Antibody Fv variants against a class V aminotransferase from Litoreibacter

Target, the Litoreibacter class V aminotransferase: MITPTKMTADISICAQPSARDVGLIHTLGFKSILCNRPDGEAIDQSLYEEMRQAAAYSGLKAAYLPIGQDGPTEADVEKLAELVRTLPRPILAYCETGDRCERLINAMMASEV

Starting Fv, with heavy chain (HC) and light chain (LC) each numbered sequentially: VH: QVQLQESGPGLVKPSETLSLTCTVSGFSVSSTYNHWVRQAPGKGLEWLGVIYGNGVPHYNTPFTSRLTISVDTSKNQFSLKLSSVTAADTAVYYCARMSFDGLDHWGQGTLVTVSS VL: EIVLTQSPDFQSVTPKEKVTITCRASQSVDDYLHWYQQKPDQSPKLLIKHATELQSGIPSRFSGSGSGTDFTLTINSLEAEDAATYYCQQTYGKTATFGQGTKLEIK

Predicted starting complex, target first:
């Protein structure tokens, strides 16, 4: 089940979807997925390459910006800002629960002042 | 062809450390989940743990204090160390690969006997 | 800890009959439930992945069903070579567990 939470006009967040859910992500109107979850955190986790392949099949762009449990860093925020400028919108970002995505996006919004 | 092969001593003394290596060909340990499973004689399958190629392991709860799983990407191998063994650790030990969908390739298994 | 309970533990079966083995999880594992066959002195072999998907090379007489907590492996017309022990396994979350196994013998 995918339950996006809208963070900005262009970015929503959710908990980790399965690669099998990417068709639904497309149906919900997203044009890109952004993986903030490092590969290998759980054995039921669809790995980034699996998500990227499913996204390509459904016509979505995918990007990988892994955020560890201690993140985000300033470099991560800069990379997010570049991705938001270049990825087709709207963007669905995910990690395990969405919380790291939220911290990352909030940090980007705070730095744009 | 995907292949996995367990190796290590077949006899271990009580209180010592059981050490096994799985040598892999046909895929890279660095991009998959690499599992250890064991089976005591006449008993069922027991999952021990897994390591992803980045070196992050997950262990079955009863083993968290005794079990270390590691990966050596340069040799395309992953390994198991089980400390403080007893006769209850006598089993056939299997290494296995999980791609996206279950444990689709298994080693032949190696019997390890814990005996004084 | 997710516990998988298989039923029955043992079944003596006649060739060509339909055989049903169940696996019940102590909490939902979604469809992260897999079935394995193990013959004496052999490594386990994956039969069914993600509850319902037949693994390549497995005969079509095997099928799986269920989701969440209740799962079934079916052998539609048993053959003598199907005498083996069958295990379910969950891979939901960070850890995996196996069921206790179901041994099938030929009458």
């Amino acid at each position: 089940m995918i339950t996006p939470t809208k963070m900005t006009a262009d970015i929503s967040i959710c908990a980790q979807p399965s690669a099998r859910d990417v068709g639904l992500i497309h149906t919900l109107g997203f044009k890109s997925i952004l993986c903030n979850r490092p590969d290998g955190e759980a054995i039921d986790q669809s790995l980034y390459e699996e998500m990227r392949q499913a996204a390509a099949y459904s016509g979505l762009k995918a990007a990988y910006l892994p955020i560890g449990q201690d993140g985000p860093t300033e470099a991560d925020v800069e990379k997010l800002a570049e991705l938001v400028r270049t990825l087709p919108r709207p963007i669905l970002a995910y990690c395990e629960t969405g919380d790291r995505c939220e911290r990352l996006i909030n940090a980007m919004m705070a730095s744009e002042v | 062809q995907v292949q996995l092969q367990e190796s290590g001593p077949g006899l271990v003394k009580p209180s010592e450390t059981l050490s096994l290596t799985c040598t892999v060909s046909g895929f890279s340990v660095s991009s998959t989940y690499n599992h250890w499973v064991r089976q005591a004689p006449g008993k069922g399958l027991e999952w021990l743990g897994v390591i992803y190629g980045n070196g992050v392991p997950h262990y079955n709860t009863p083993f968290t204090s005794r079990l270390t799983i590691s990966v050596d990407t340069s040799k395309n191998q992953f390994s198991l160390k089980l400390s403080s063994v007893t006769a209850a650790d006598t089993a056939v030990y299997y290494c296995a690969r999980m791609s996206f969908d279950g444990l689709d390739h298994w080693g032949q298994g190696t019997l390890v006997t814990v005996s004084s | 800890e997710i516990v998988l309970t298989q039923s029955p533990d043992f079944q003596s079966v006649t060739p060509k009959e339909k055989v049903t083995i169940t696996c019940r999880a102590s909490q939902s594992v979604d469809d992260y439930l897999h079935w394995y066959q193990q013959k004496p002195d052999q490594s386990p072999k994956l039969l069914i992945k993600h509850a319902t998907e037949l693994q390549s090379g497995i005969p079509s007489r095997f099928s799986g069903s269920g989701s969440g907590t209740d799962f079934t492996l079916t052998i539609n017309s048993l053959e003598a070579e199907d005498a083996a022990t069958y295990y379910c396994q969950q891979t939901y979350g960070k850890t995996a567990t196996f069921g206790q196994g179901t041994k099938l013998e030929i009458k």

The structures and binding effects below may be plausible, but all were computed and none measured.

1. The first variant was LC T91Y+G93N, both in CDR-L3. Thr91 had rested against target Ile43, while the Gly93 backbone hydrogen-bonded to target Ile43 and Asp44. It was predicted to bind worse, so the starting design stayed. The variant could not be placed reliably on the target. Larger side chains may have crowded this close backbone approach, though neither substitution could be blamed individually.

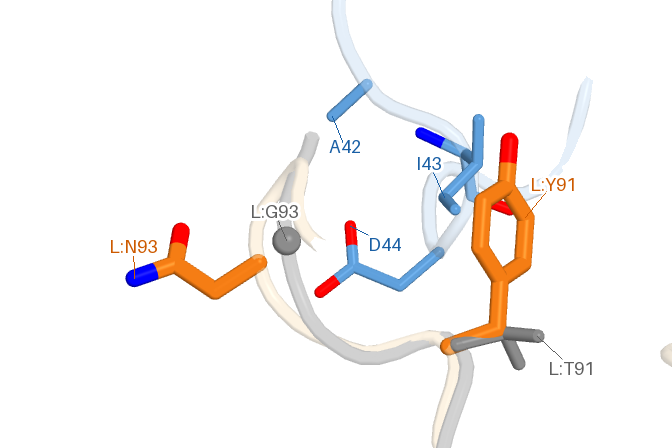
LC T91Y+G93N overlaid on the earlier pose near target Ala42, Ile43 and Asp44, with old side chains gray, new ones orange and target residues blue. Each close-up shows one of several predicted models, with close polar atoms joined by dashes; the text goes by what most predictions agree on, which may be fewer bonds.

2. HC Y52W+M98I changed CDR-H2 and CDR-H3 together. Tyr52 had hydrogen-bonded to target Asp39 and touched Gly40 and Leu47, and Met98 had lain against target Ile43. Computed binding went down, and the pair was dropped. No dependable binding geometry emerged, leaving it unclear whether the larger indole, the branched isoleucine or both were responsible.

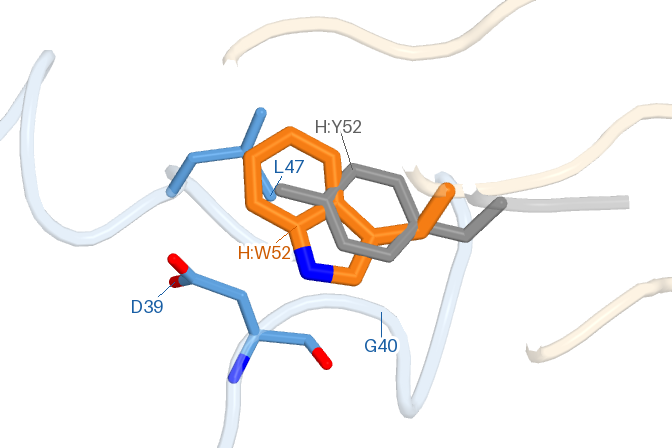
HC Y52W with target Asp39, Gly40 and Leu47.

3. HC H58Y replaced a CDR-H2 histidine that hydrogen-bonded to the backbone of target Gly40 and Glu41. The substitution was predicted to be neutral and was not kept. Tyrosine preserved those bonds and reached target Ile43, as did HC Trp47. Losses elsewhere, including the bond from HC Asn54 to target Asp39, may have offset these gains.

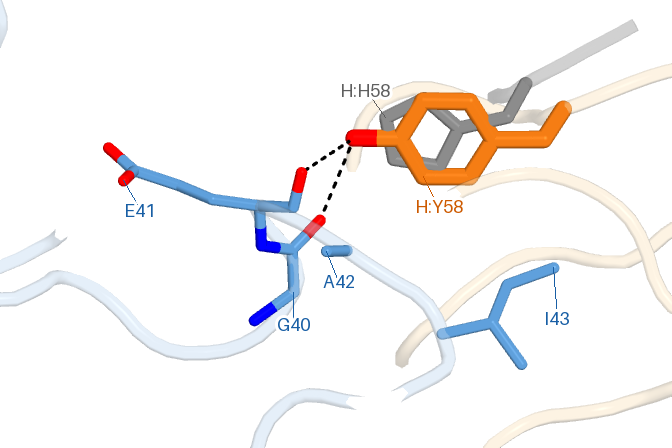
HC H58Y beside target Gly40, Glu41, Ala42 and Ile43.

4. LC D31W removed a CDR-L1 aspartate that formed a salt bridge with target Arg20. Computed binding hardly moved, and the aspartate stayed. Tryptophan lay against Arg20, while LC His50 lost touch with it. An aromatic face can suit arginine, which perhaps compensated for the missing charge pair.

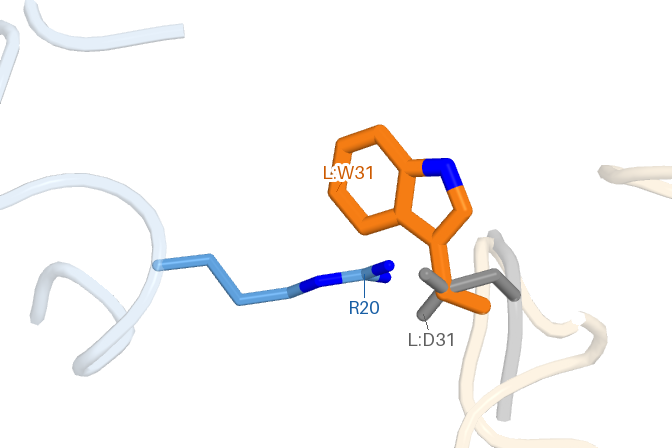
LC D31W next to target Arg20.

5. HC S99F altered a CDR-H3 serine that had no consistent contact with the target. This variant was predicted to bind far better and became the best design so far. Phenylalanine settled against Glu49, Glu50 and Gln53 on a target helix. Although these residues have polar tips, their methylene groups offer a nonpolar surface, which the ring probably covered as serine could not.

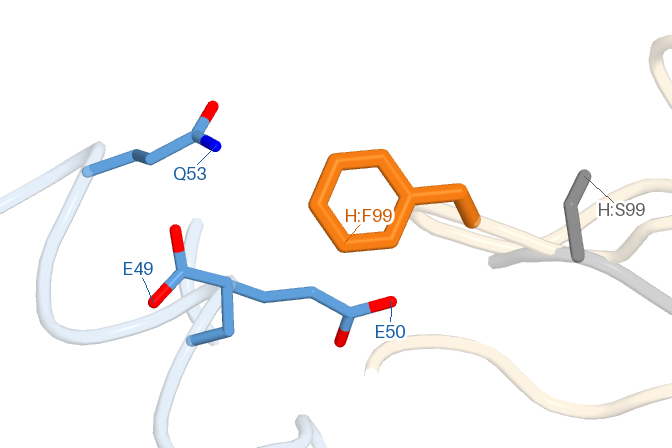
HC S99F with target Glu49, Glu50 and Gln53.

6. With HC Phe99 carried forward, HC M98Q exchanged the methionine touching target Ile43 for a polar residue of similar length. It was predicted to be deleterious and was set aside. Glutamine hydrogen-bonded to the Ile43 backbone, but that presumably did not repay the cost of stripping water from an amide and giving up hydrophobic contact.

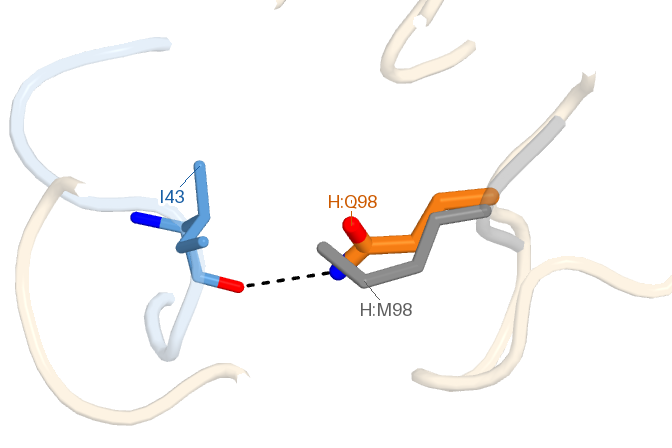
HC M98Q beside target Ile43.

7. HC Y52F + LC T95N removed the hydroxyl from the tyrosine that bonded to target Asp39 and touched Leu47, and changed a CDR-L3 threonine that only grazed target Ile43. Computed binding fell sharply, so neither was kept. The modelled complex was too uncertain to read. Loss of the hydroxyl was a plausible cause, but an effect of asparagine on the LC loop could not be excluded.

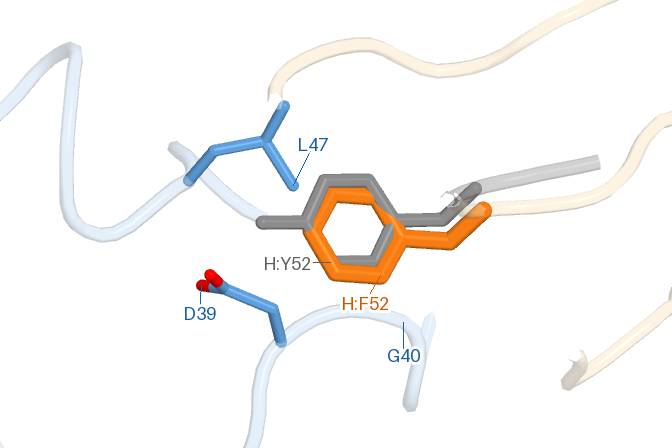
HC Y52F near target Asp39, Gly40 and Leu47.

8. Next came HC D101E + LC Y32E. Asp101 in CDR-H3 had only brushed target Ile43 and Glu50, whereas Tyr32 in CDR-L1 had leaned on target Asp44 and hydrogen-bonded to its backbone. The pair was predicted to destabilize the complex greatly and was discarded. HC Glu101 gained a salt bridge with target Arg20, but LC Glu32 sat against Asp44 without the hydrogen bond. Repulsion between these carboxylates may have dominated, although neither change was tested alone.

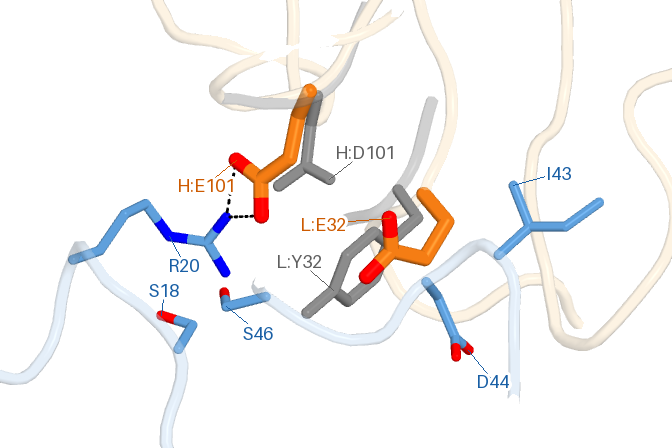
HC D101E + LC Y32E among target Ser18, Arg20, Ile43, Asp44 and Ser46.

9. HC Y52L + LC A96N put an aliphatic residue in place of the tyrosine contacting target Asp39 and Leu47, and an amide in place of a CDR-L3 alanine at the fringe of target Ile43. The variant was predicted to bind far worse and was dropped. No trustworthy arrangement was obtained, so contacts could not explain the result. Losing the phenol ring or adding polarity near Ile43 could each have contributed.

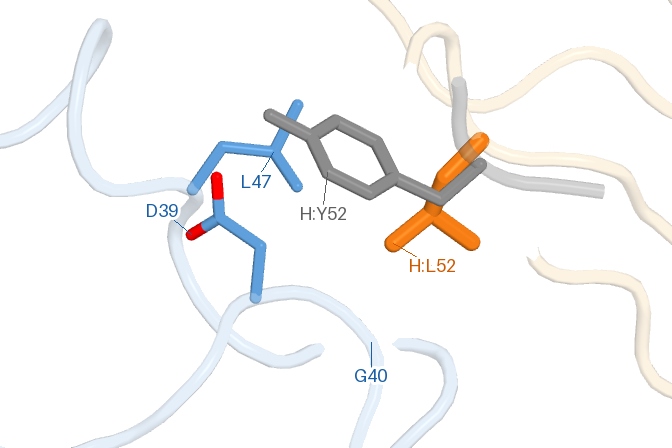
HC Y52L with target Asp39, Gly40 and Leu47.

10. HC F99Y + LC K94V added a hydroxyl to the ring lying on target Glu49, Glu50 and Gln53, and shortened a CDR-L3 residue touching target Ala42. Computed binding went down steeply, leaving the best design so far unchanged. Valine still touched Ala42, but tyrosine only skimmed target Leu47 and Glu49. Neighboring HC Phe100 also lost its contact with target Ala19 and its backbone bond to Glu50. This suggested that the hydroxyl had shifted CDR-H3, without ruling out a cost from valine.

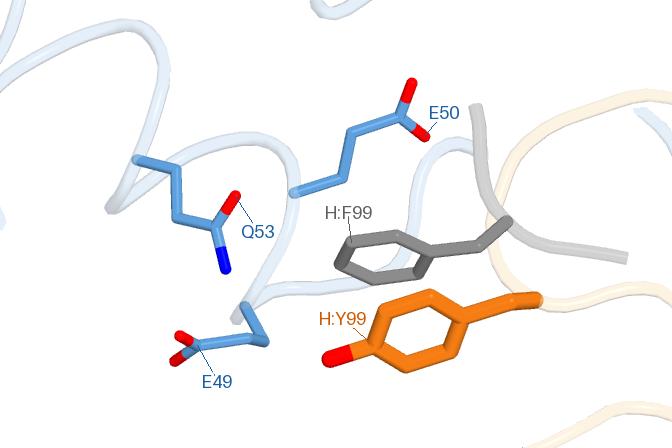
HC F99Y beside target Glu49, Glu50 and Gln53.

11. HC S31N+D101G changed a CDR-H1 serine resting on target Glu49 and the aspartate that brushed target Ile43 and Glu50. Predicted to be beneficial, both joined the best design so far. Asn31 kept the Glu49 contact, Gly101 made only glancing contact with Glu50, and HC Phe100 now reached target Gln53. Removing negative charge near an acidic surface, or letting the loop adjust, may have helped, but the credit belonged to the pair.

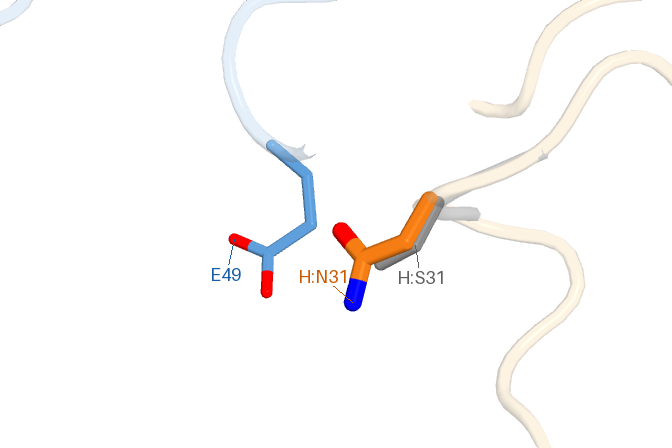
HC S31N next to target Glu49.

12. HC N54T replaced the CDR-H2 asparagine that hydrogen-bonded to the backbone of target Asp39. It was predicted to destabilize the complex, so asparagine was retained. Threonine made no lasting target contact, probably because its shorter, branched side chain could not span the gap.

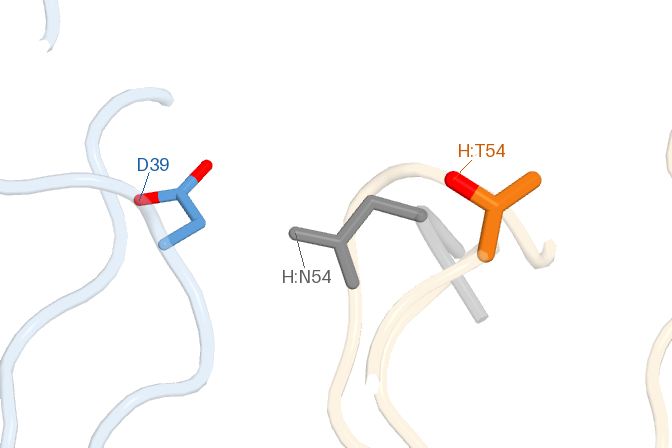
HC N54T near target Asp39.

13. HC F99H swapped the phenyl ring on target Glu49, Glu50 and Gln53 for an imidazole. This was predicted to be strongly deleterious and was not adopted. The variant's position on the target was uncertain, but as a single substitution it suggested that a smaller, more polar ring could not replace phenylalanine's hydrophobic surface.

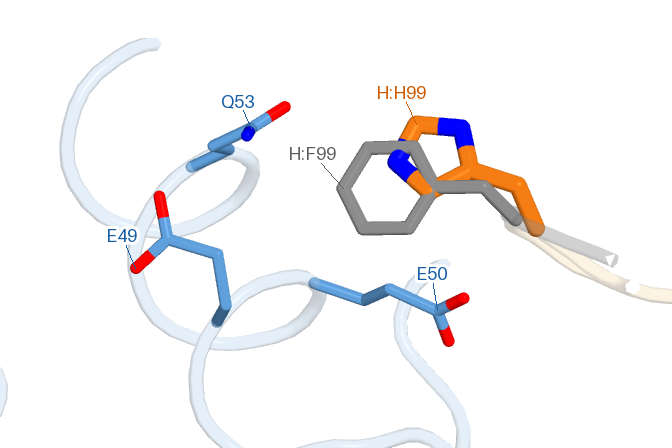
HC F99H with target Glu49, Glu50 and Gln53.

14. HC F100I changed the adjacent CDR-H3 phenylalanine, which covered target Ala19, Glu50 and Gln53 and bonded to Glu50 through its own backbone. Computed binding dropped a long way, and phenylalanine stayed. Isoleucine kept the interactions with Glu50 but lost Ala19 and Gln53. The broad, flat ring was apparently needed to bridge these helical residues.

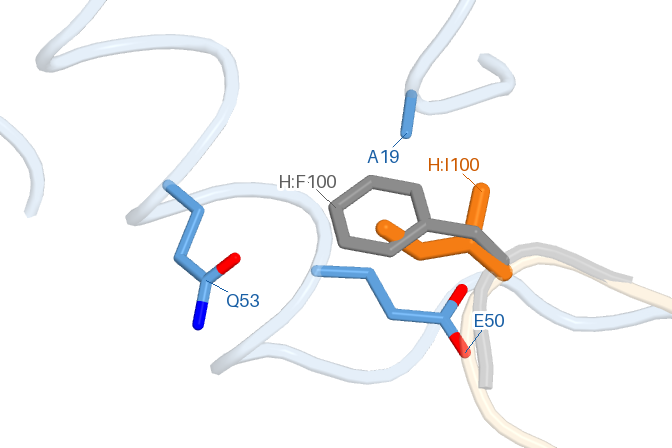
HC F100I among target Ala19, Glu50 and Gln53.

15. HC F99Y + LC Y92W again replaced the phenylalanine on target Glu49, Glu50 and Gln53, this time along with a CDR-L3 tyrosine that scarcely met target Asp44. The variant was predicted to bind much worse and was set aside. HC Tyr99 touched Glu50 and hydrogen-bonded to Gln53 but no longer lay on Glu49, while LC Trp92 remained peripheral. Both Tyr99 variants had now fared poorly, hinting that the hydroxyl disturbed the ring's seating, though each carried another substitution.

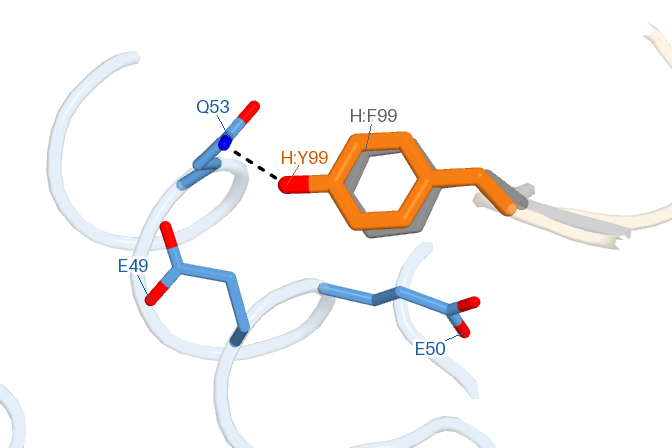
HC F99Y near target Glu49, Glu50 and Gln53.

16. LC T95Q lengthened the residue that grazed target Ile43. It was predicted to be neutral and was not carried forward. Glutamine remained just as marginal, and despite small contact shifts elsewhere, this side chain seemed to contribute little.

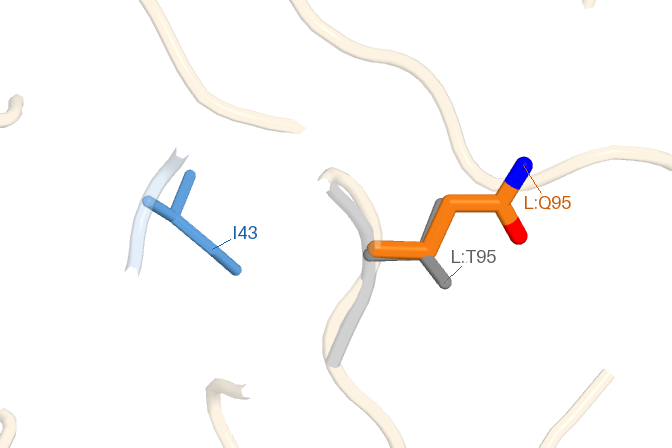
LC T95Q beside target Ile43.

17. LC T91F enlarged the threonine lying against target Ile43. The change was predicted to destabilize the complex severely and was rejected. Phenylalanine still touched Ile43, but HC Tyr33 no longer did, and LC Tyr32 and Gly93 lost hydrogen bonds to the backbone of target Asp44. The ring probably wedged the target loop away, consistent with the earlier variant containing LC T91Y.

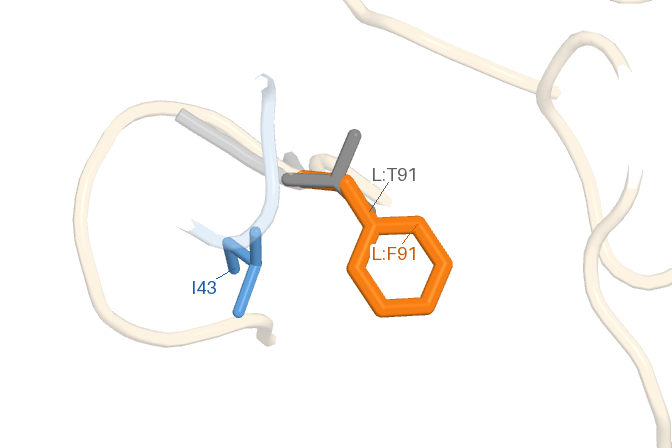
LC T91F with target Ile43.

18. HC Y33G removed a CDR-H1 side chain that hydrogen-bonded to the backbone of target Ala42 and Gln45 and pressed against Ile43 and Leu47. Computed binding went up, and the substitution was kept. Glycine only brushed Leu47, but HC Trp47, Val50 and His58 now closed around Ile43. Meanwhile HC Met98 left Ile43, and HC Tyr52 lost its interactions with target Asp39, so that hydrogen bond was apparently dispensable in this arrangement. Removing the bulky ring may have let the target loop sit more snugly.

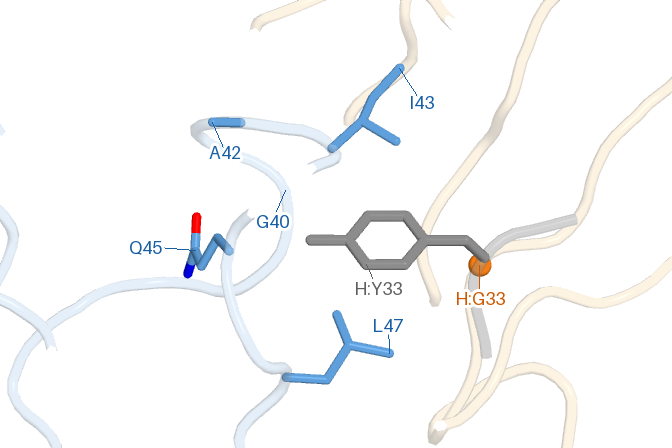
HC Y33G with target Gly40, Ala42, Ile43, Gln45 and Leu47.

The best design overall carried HC S31N+Y33G+S99F+D101G and was predicted to bind far better than the start: VH: QVQLQESGPGLVKPSETLSLTCTVSGFSVSNTGNHWVRQAPGKGLEWLGVIYGNGVPHYNTPFTSRLTISVDTSKNQFSLKLSSVTAADTAVYYCARMFFGGLDHWGQGTLVTVSS VL: EIVLTQSPDFQSVTPKEKVTITCRASQSVDDYLHWYQQKPDQSPKLLIKHATELQSGIPSRFSGSGSGTDFTLTINSLEAEDAATYYCQQTYGKTATFGQGTKLEIK

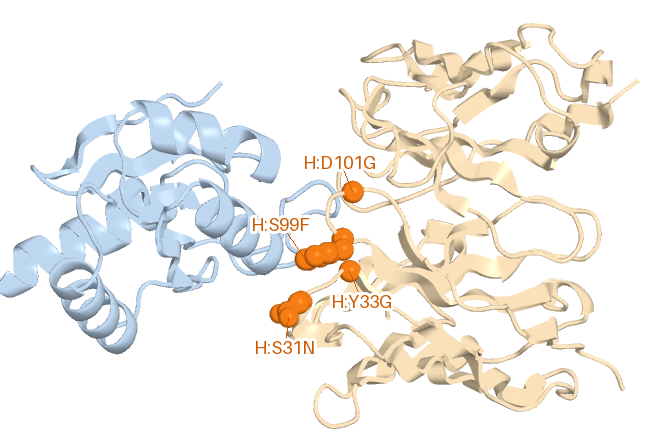
The whole final complex, with the target pale blue, the binder pale orange and side chains that differ from the start as orange spheres.

On the target's helical patch of Ala19, Glu49, Glu50 and Gln53, the predictions favored phenylalanine at both HC 99 and HC 100. Nearby, they favored HC Asn31 and Gly101 as a pair. At target Arg20, either aspartate or tryptophan served at LC 31.

Along the target loop from Asp39 to Leu47, they favored room and a largely nonpolar lining for Ile43: glycine at HC 33, a compact threonine at LC 91, and HC Trp47, Val50 and His58 alongside. HC Asn54 and His58, with the backbones of LC Thr91 and Gly93, hydrogen-bonded to the loop's backbone. Tyrosine was preferred at HC 52 and LC 32, although these were only replaced in paired variants.

The predictions argued against polar rings at HC 99, isoleucine at HC 100, glutamine at HC 98, threonine at HC 54, aromatic bulk at LC 91 and, more tentatively, negative charge facing target Asp44. Overall, shape and fit appeared to matter more than an added hydrogen bond or salt bridge.